Designing an antibody Fv against a Xanthomonas TfoX/Sxy family protein

A helical leucine stands out in the site on this target, a TfoX/Sxy family protein from an unclassified Xanthomonas, because loops from both chains of the starting antibody converge on it.

Target: MSTTKLRNIGPKSAAWLRQVGVRTQQDLEAAGAVGAFVKVKRAGFKPSLNLLYSLEGALSGCHWQG

Starting design: VH: QVQLQESGPGLVKPSETLSLTCTVSGGSISSSLTFWGWIRQPPGKGLEWIGSILNNILPSYNPSLKSRVTISVDTSKNQFSLKMNSMTAADTAVYYCARVNPKRRSPGSSKFYILFDYWGQGTLVTVSS VL: QSALTQPPSVSGAPGQRVAISCTGSSADIVISYGVHWYQQLPRTAPKLLIYGNNKRPSGVPDRFSGSQSGTSASLVITGLQPEDEADYFCQSADDTDLISVFGTGTKVTVL

Folding the sequences together gives this model.
């Protein structure tokens, strides 16, 4: 079983995601971009929409140039 | 062109629940980065944002209304809905559905403008016995 | 949540300049995220007129302009025309909690 680090996610956002159980690409695929974003919000962090767009980019396999 | 159309009853009795539906055409409601919202306007008065939602999972509600409002999405019908409990005469208003369009403040910016770029025509809801 | 404050009405003759203010009760939350303006013609839905303080969507005449400084934003209409007679609303929202706030509305009358 292999795990893949989250692509194009900055260290601050990655730290928030780890705290809610989203550590790897496989974790993100299971939660989905909106699901992972909601977990971060529910934990009391204040993520902006930029995190949501970055998570969607990480799932699509495309560059997250916006 | 994206188009939005409200539907639902024009008359609701006090204490009952309002249920409205917005049908989206000319585009998919399942767009992963677009929000869908409800705004109301009492006759002769200003606009009040009720709430917005993405993918049935990420709602945002006006704090003054949050305790009695639910917004949901039905992707199979390309629709989203508003339920508002415990209606009173003060809730008499034209209800609009709208598309919430986040726009980056500049190319590459991590900040967004949050605005309403398409609106339905509105539907009058009167709360009366 | 507090509404953004606008004057209830302004008026001008055809060809004149009118300005509409939009003032937040708190400078750091609502106004700092950019102000958007909507035109609502009689018996119609609002229509986006200006966004991000000063950007015009396609089809909006250049006689409409906007700015923001501190807790206040302004919509300016130059060369006022009879068809500009409408209600105008400002709006702002942050991109974190996604809460939107509309202004109290301004009726523009063309004399």
């Amino acid at each position: 079983m292999s795990t893949t680090k989250l692509r194009n996610i900055g260290p601050k956002s990655a730290a928030w995601l780890r705290q809610v159980g989203v550590r790897t690409q496989q974790d993100l695929e299971a939660a989905g971009a909106v699901g992972a974003f909601v977990k971060v919000k529910r934990a009391g962090f204040k993520p902006s929409l930029n995190l949501l767009y970055s998570l969607e980019g990480a799932l699509s396999g495309c560059h997250w140039q916006g | 062109q994206v188009q939005l159309q409200e539907s639902g009853p024009g008359l609701v009795k006090p204490s009952e629940t309002l249920s409205l539906t917005c049908t989206v055409s000319g585009g998919s409601i399942s767009s992963s980065l677009t929000f869908w919202g409800w705004i109301r306007q009492p006759p002769g008065k200003g606009l009040e944002w009720i709430g917005s939602i993405l993918n049935n999972i990420l709602p945002s509600y006006n704090p003054s209304l949050k305790s009695r409002v639910t917004i949901s999405v039905d992707t199979s019908k390309n629709q989203f809905s508003l339920k508002m409990n415990s209606m009173t005469a003060a809730d008499t208003a034209v209800y609009y559905c709208a598309r919430v369009n986040p726009k980056r403040r500049s190319p590459g910016s991590s900040k967004f403008y949050i605005l309403f770029d398409y609106w339905g025509q509105g539907t009058l809801v009167t709360v009366s016995s | 949540q507090s509404a953004l404050t606008q004057p209830p009405s302004v008026s001008g003759a055809p060809g004149q300049r009118v300005a509409i203010s939009c003032t937040g009760s708190s400078a750091d939350i609502v106004i700092s995220y950019g102000v958007h303006w909507y035109q609502q013609l009689p018996r119609t839905a609002p229509k986006l007129l200006i966004y991000g303080n000063n950007k015009r969507p396609s089809g909006v005449p250049d006689r409409f302009s906007g700015s923001q400084s501190g807790t206040s934003a302004s919509l300016v209409i130059t060369g006022l025309q009879p068809e500009d007679e409408a209600d105008y609303f400002c709006q702002s929202a942050d991109d974190t909690d996604l809460i939107s706030v509309f202004g109290t509305g301004t009726k523009v009358t063309v004399l």

All structures and binding outcomes here are computed, not measured. Antibody residues are marked VH or VL and numbered sequentially along each chain, and unmarked residues, such as that leucine, Leu49, belong to the target. Each design is built on and compared with the best so far, called the reference.

1. VL L98A shortens a CDR-L3 leucine that rests against Leu49. Is it an upgrade over the reference? Prediction: no, a sideways move. The alanine only grazes Leu49 and VH Arg104 loses its hydrogen bond to Asn50, but VH Phe112 and VL Asp95 bond to Asn50 instead, while VL Asp97 forms a salt bridge with Lys41. These shifts may cancel out.

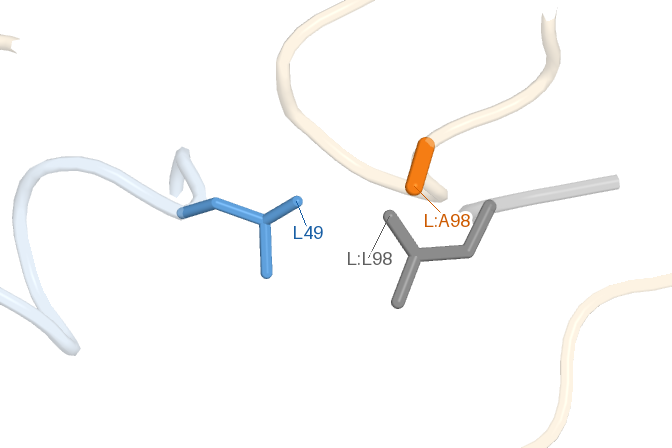
VL L98A beside Leu49, with the old side chain gray, the new one orange and the target blue. These views use one predicted model apiece and draw its polar contacts as dashes; the text counts only contacts that most of the models share.

2. VH L54E puts a charge where leucine touches Val34, and VL D95T replaces a residue whose backbone bonds to that of Leu49. Better, worse or a tie? Prediction: worse. The complex cannot be modelled reliably, so contacts offer no explanation and neither substitution can be singled out.

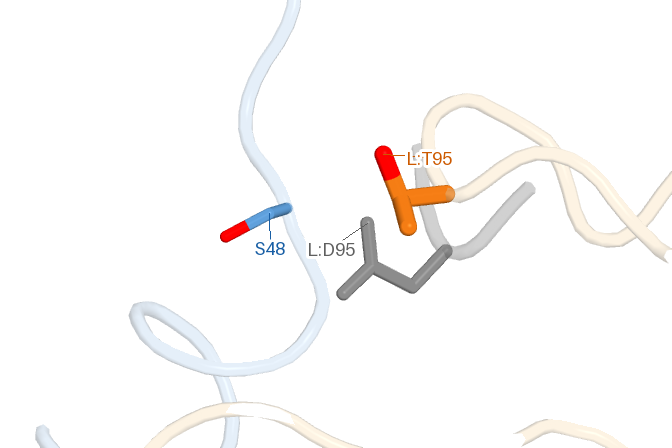
VL D95T near Ser48, with the variant laid onto the earlier design's pose.

3. VL T96K swaps a threonine lying against Lys46 for lysine. True or false: this design would outperform the reference? Prediction: false, the two would tie. The lysine meets Ser48 instead, apparently an even trade.

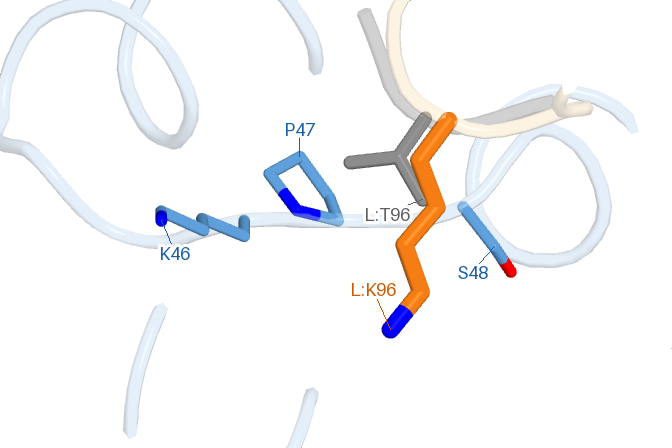
VL T96K with Lys46, Pro47 and Ser48.

4. VH I57Q replaces a CDR-H2 isoleucine touching Val34 and Val38, and VH S110T adds a methyl group to a CDR-H3 serine against Asn50. Is this an upgrade? Prediction: yes, and both substitutions carry forward. The glutamine keeps only Val34 and the threonine stays on Asn50, so the contacts leave the gain unexplained.

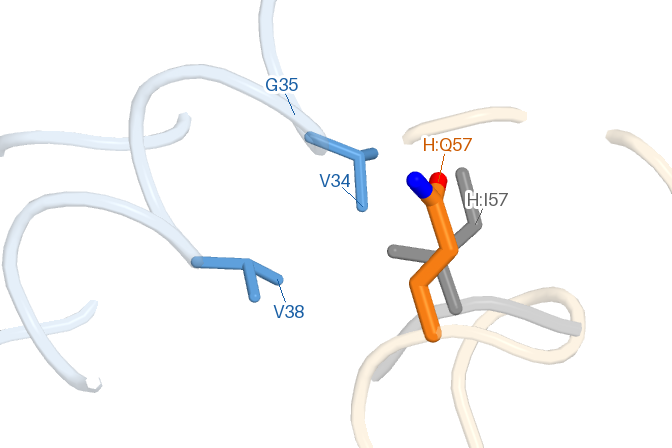
VH I57Q with Val34, Gly35 and Val38.

5. VH F112T removes a ring spanning Leu49, Asn50 and Tyr53, while VL L98F introduces one where leucine meets Leu49. Which tag fits: better, worse or tie? Prediction: worse. VL Phe98 adds Phe37, among other new contacts, but VH Thr112 no longer reaches Asn50 and VH Arg104 loses its bond there. Loosening the hold on Asn50 may outweigh the additions.

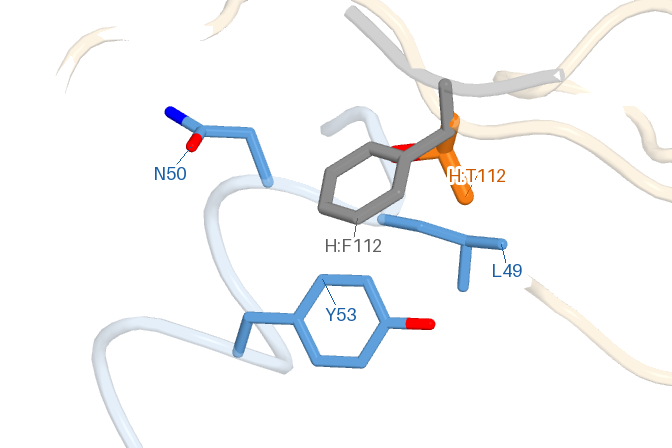
VH F112T with Leu49, Asn50 and Tyr53.

6. VH L54P puts proline in place of the CDR-H2 leucine on Val34. Would it outperform the reference? Prediction: no, it would underperform. The proline makes no lasting contact, VH Leu33 leaves Glu56, and VH Leu58 leaves Lys41. Besides giving up a hydrophobic contact, proline restricts the backbone and may reshape the loop.

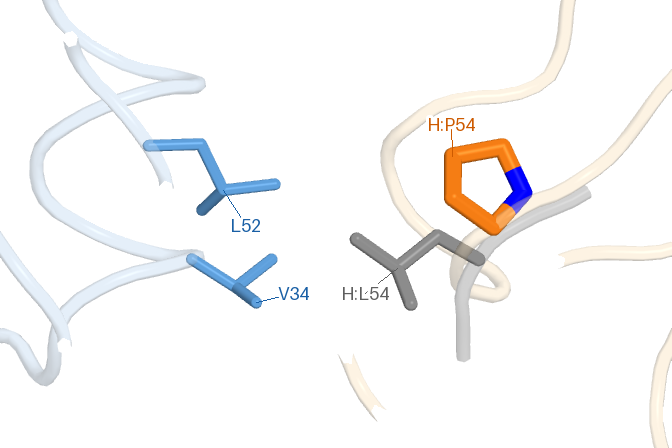
VH L54P with Val34 and Leu52.

7. VH L33E replaces a CDR-H1 leucine that nestles among Leu52, Tyr53 and Glu56 and makes a backbone hydrogen bond to Tyr53. VL D95S and VL L98F alter the backbone partner and a packing partner of Leu49. Is the trio an upgrade? Prediction: no, a large downgrade. No dependable bound structure emerges. A carboxylate beside nonpolar Leu52 and acidic Glu56 is a plausible cause, though it is not tested alone.

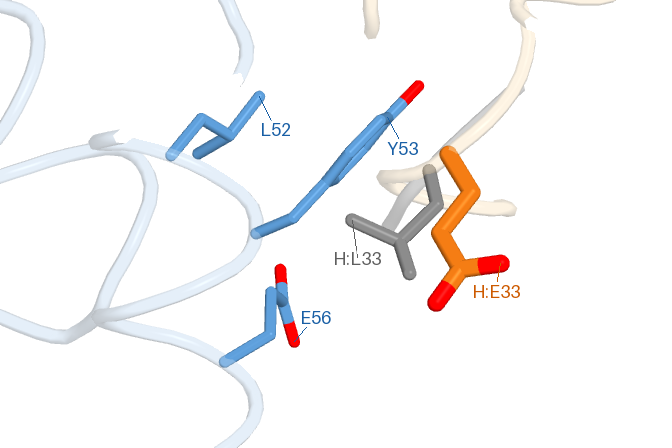
VH L33E with Leu52, Tyr53 and Glu56.

8. In CDR-H3, VH P102A replaces a proline on Leu49, and VH R104L replaces the arginine bonded to Asn50. Better, worse or a tie? Prediction: worse. The alanine touches Tyr53 instead, and the leucine finds no stable partner. Its side chain cannot donate a hydrogen bond, which may account for part of the decline.

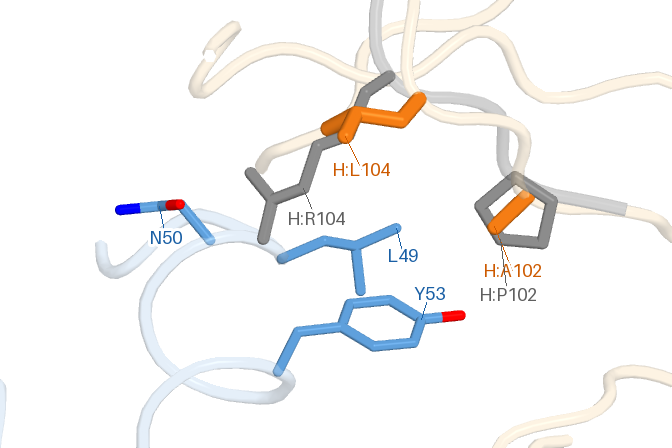
VH P102A and VH R104L with Leu49, Asn50 and Tyr53.

9. VH L33F enlarges the leucine among Leu52, Tyr53 and Glu56, while VH L54P again removes the one on Val34. True or false: the pair would beat the reference? Prediction: false, it would tie. The proline remains disengaged, but the phenylalanine keeps Tyr53 and reaches Trp64, as do VH Arg104 and VH Phe112. Since the proline alone fares worse, the ring appears to compensate, perhaps through aromatic packing.

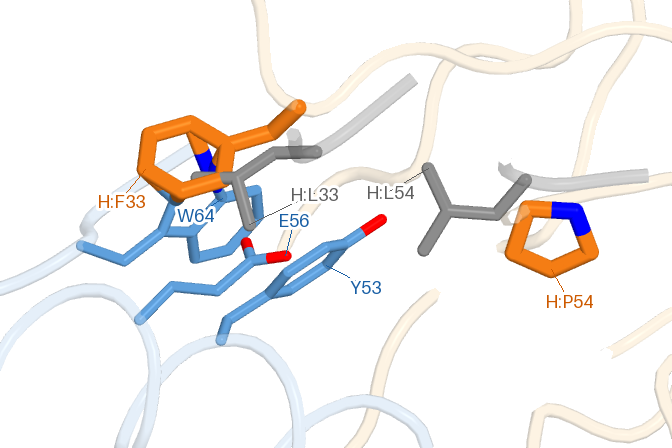
VH L33F and VH L54P with Tyr53, Glu56 and Trp64, the old binder laid onto the new pose.

10. VH R104V removes the arginine bonded to Asn50, and VL L98Y enlarges the leucine on Leu49. How would you tag this design: better, worse or tie? Prediction: worse. The tyrosine adds Phe37, but the valine holds nothing, VH Phe112 slips off Asn50, and VH Ser32 loses a hydrogen bond to Glu56. Again, reaching Phe37 seems a poor exchange for Asn50.

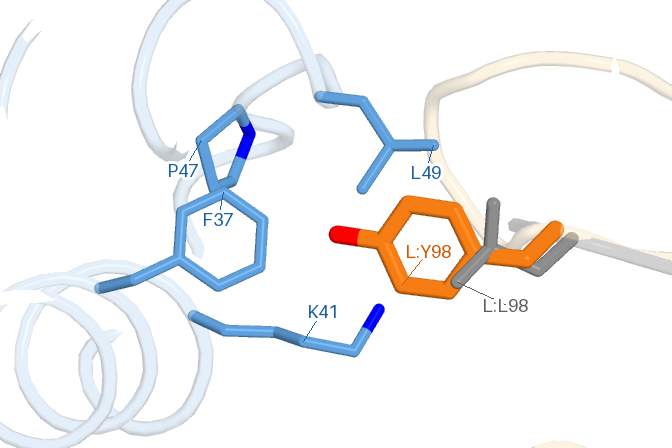
VL L98Y with Phe37, Lys41, Pro47 and Leu49.

11. VL D28N and VL I29N change CDR-L1 residues without persistent target contacts, while VL T96V swaps hydroxyl for methyl on the threonine against Lys46. Is this an upgrade? Prediction: yes, and all three join the reference. The asparagines stay off the target. The valine keeps Lys46, adds Ser48 and makes a backbone hydrogen bond to Lys41. VH Ile114 and VL Asp95 also close in on Leu49, which may outweigh the loss of the bond from VH Ser32 to Glu56.

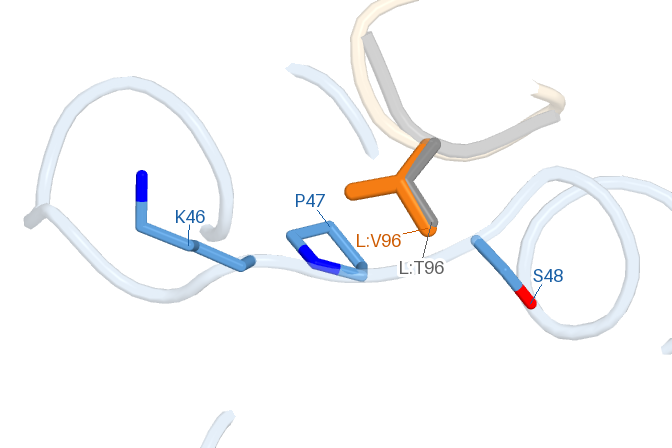
VL T96V with Lys46, Pro47 and Ser48.

12. VL V96T restores threonine where valine contacts Lys41, Lys46 and Ser48. Would it outperform the reference? Prediction: no, it would underperform. The Lys41 bond and Lys46 contact survive, but Ser48 and the extra packing around Leu49 are lost. This isolates a benefit from valine, probably its nonpolar character, since the two side chains are nearly the same shape.

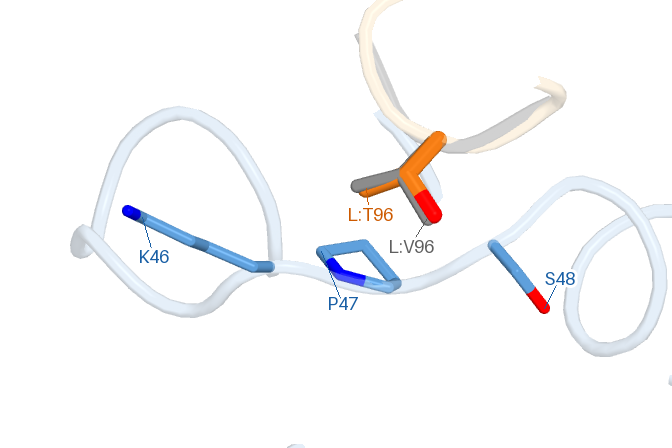
VL V96T with Lys46, Pro47 and Ser48.

13. VH Q57E makes the glutamine on Val34 acidic, and VH Y113L replaces a tyrosine with no regular target partner. Better, worse or a tie? Prediction: a tie. The glutamate still touches Val34 and the leucine stays uninvolved, suggesting that this spot tolerates charge.

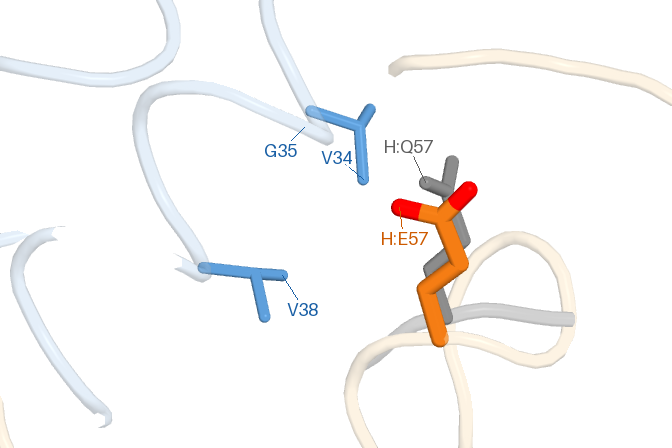
VH Q57E with Val34, Gly35 and Val38.

14. VH N55E changes an asparagine that brushes Val34, VH R104S shortens the arginine bonded to Asn50, and VH F112N replaces the ring over Leu49, Asn50 and Tyr53. Is this an upgrade? Prediction: no, a sideways move. The glutamate settles against Val34 and the serine disengages, while VH Pro102 leaves Leu49 and VH Thr110 leaves Asn50. However, VH Asn112 keeps Leu49 and Tyr53 and hydrogen-bonds to Asn50, possibly taking over the arginine's role.

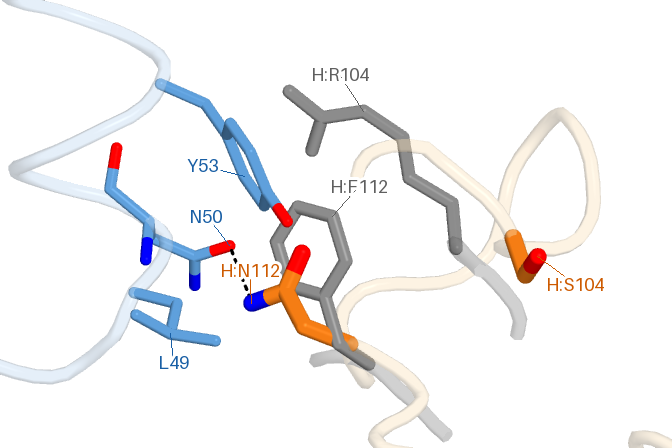
VH F112N and VH R104S with Leu49, Asn50 and Tyr53.

15. VH P102N puts an amide side chain where proline meets Leu49. True or false: it would outperform the reference? Prediction: true, and the substitution is kept. The asparagine retains Leu49 and adds both packing and a hydrogen bond with Tyr53, the likely source of the gain.

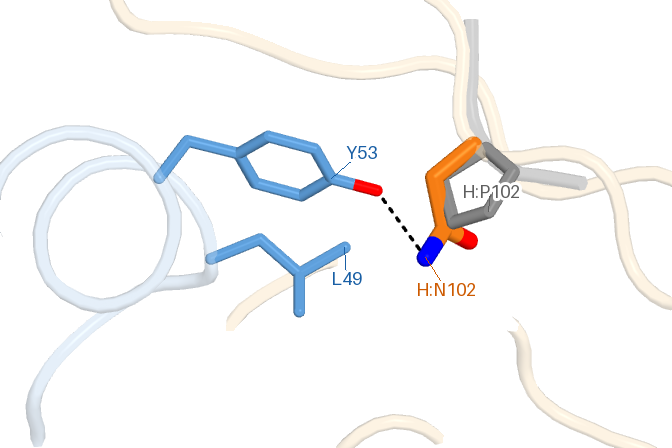
VH P102N with Leu49 and Tyr53.

Design 15 is the best overall, combining VH I57Q, P102N and S110T with VL D28N, I29N and T96V. It is predicted to bind far better than the starting design, with moderate confidence in the modelled interface.

Final design: VH: QVQLQESGPGLVKPSETLSLTCTVSGGSISSSLTFWGWIRQPPGKGLEWIGSILNNQLPSYNPSLKSRVTISVDTSKNQFSLKMNSMTAADTAVYYCARVNNKRRSPGSTKFYILFDYWGQGTLVTVSS VL: QSALTQPPSVSGAPGQRVAISCTGSSANNVISYGVHWYQQLPRTAPKLLIYGNNKRPSGVPDRFSGSQSGTSASLVITGLQPEDEADYFCQSADDVDLISVFGTGTKVTVL

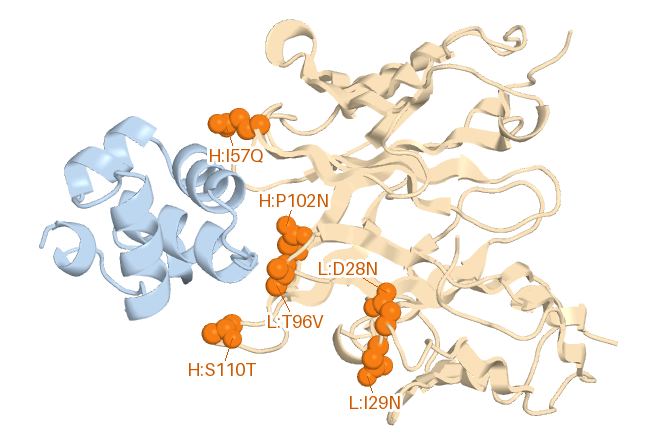
The whole final complex, with the target pale blue, the binder pale orange and side chains that differ from the start as orange spheres.

The predictions favor a binder that surrounds Leu49, here with hydrophobic VH Phe35, VH Phe112, VH Ile114 and VL Leu98, plus a backbone bond from VL Asp95. Next to that cluster, they favor hydrogen-bond partners: VH Asn102 for Tyr53, and VH Arg104 or a substitute for Asn50. Nonpolar side chains suit VH position 33 against Tyr53, VH positions 54 and 58 along the Val34 helix, and VL position 96, where valine beats threonine. VH position 57 can be polar.

The changes to avoid are proline on its own at VH position 54 and those that leave Asn50 without a hydrogen bond. Glutamate at VH position 33 or 54, replacements for VL Asp95 and aromatic rings at VL position 98 also appear in designs predicted to bind less well, though only alongside other substitutions.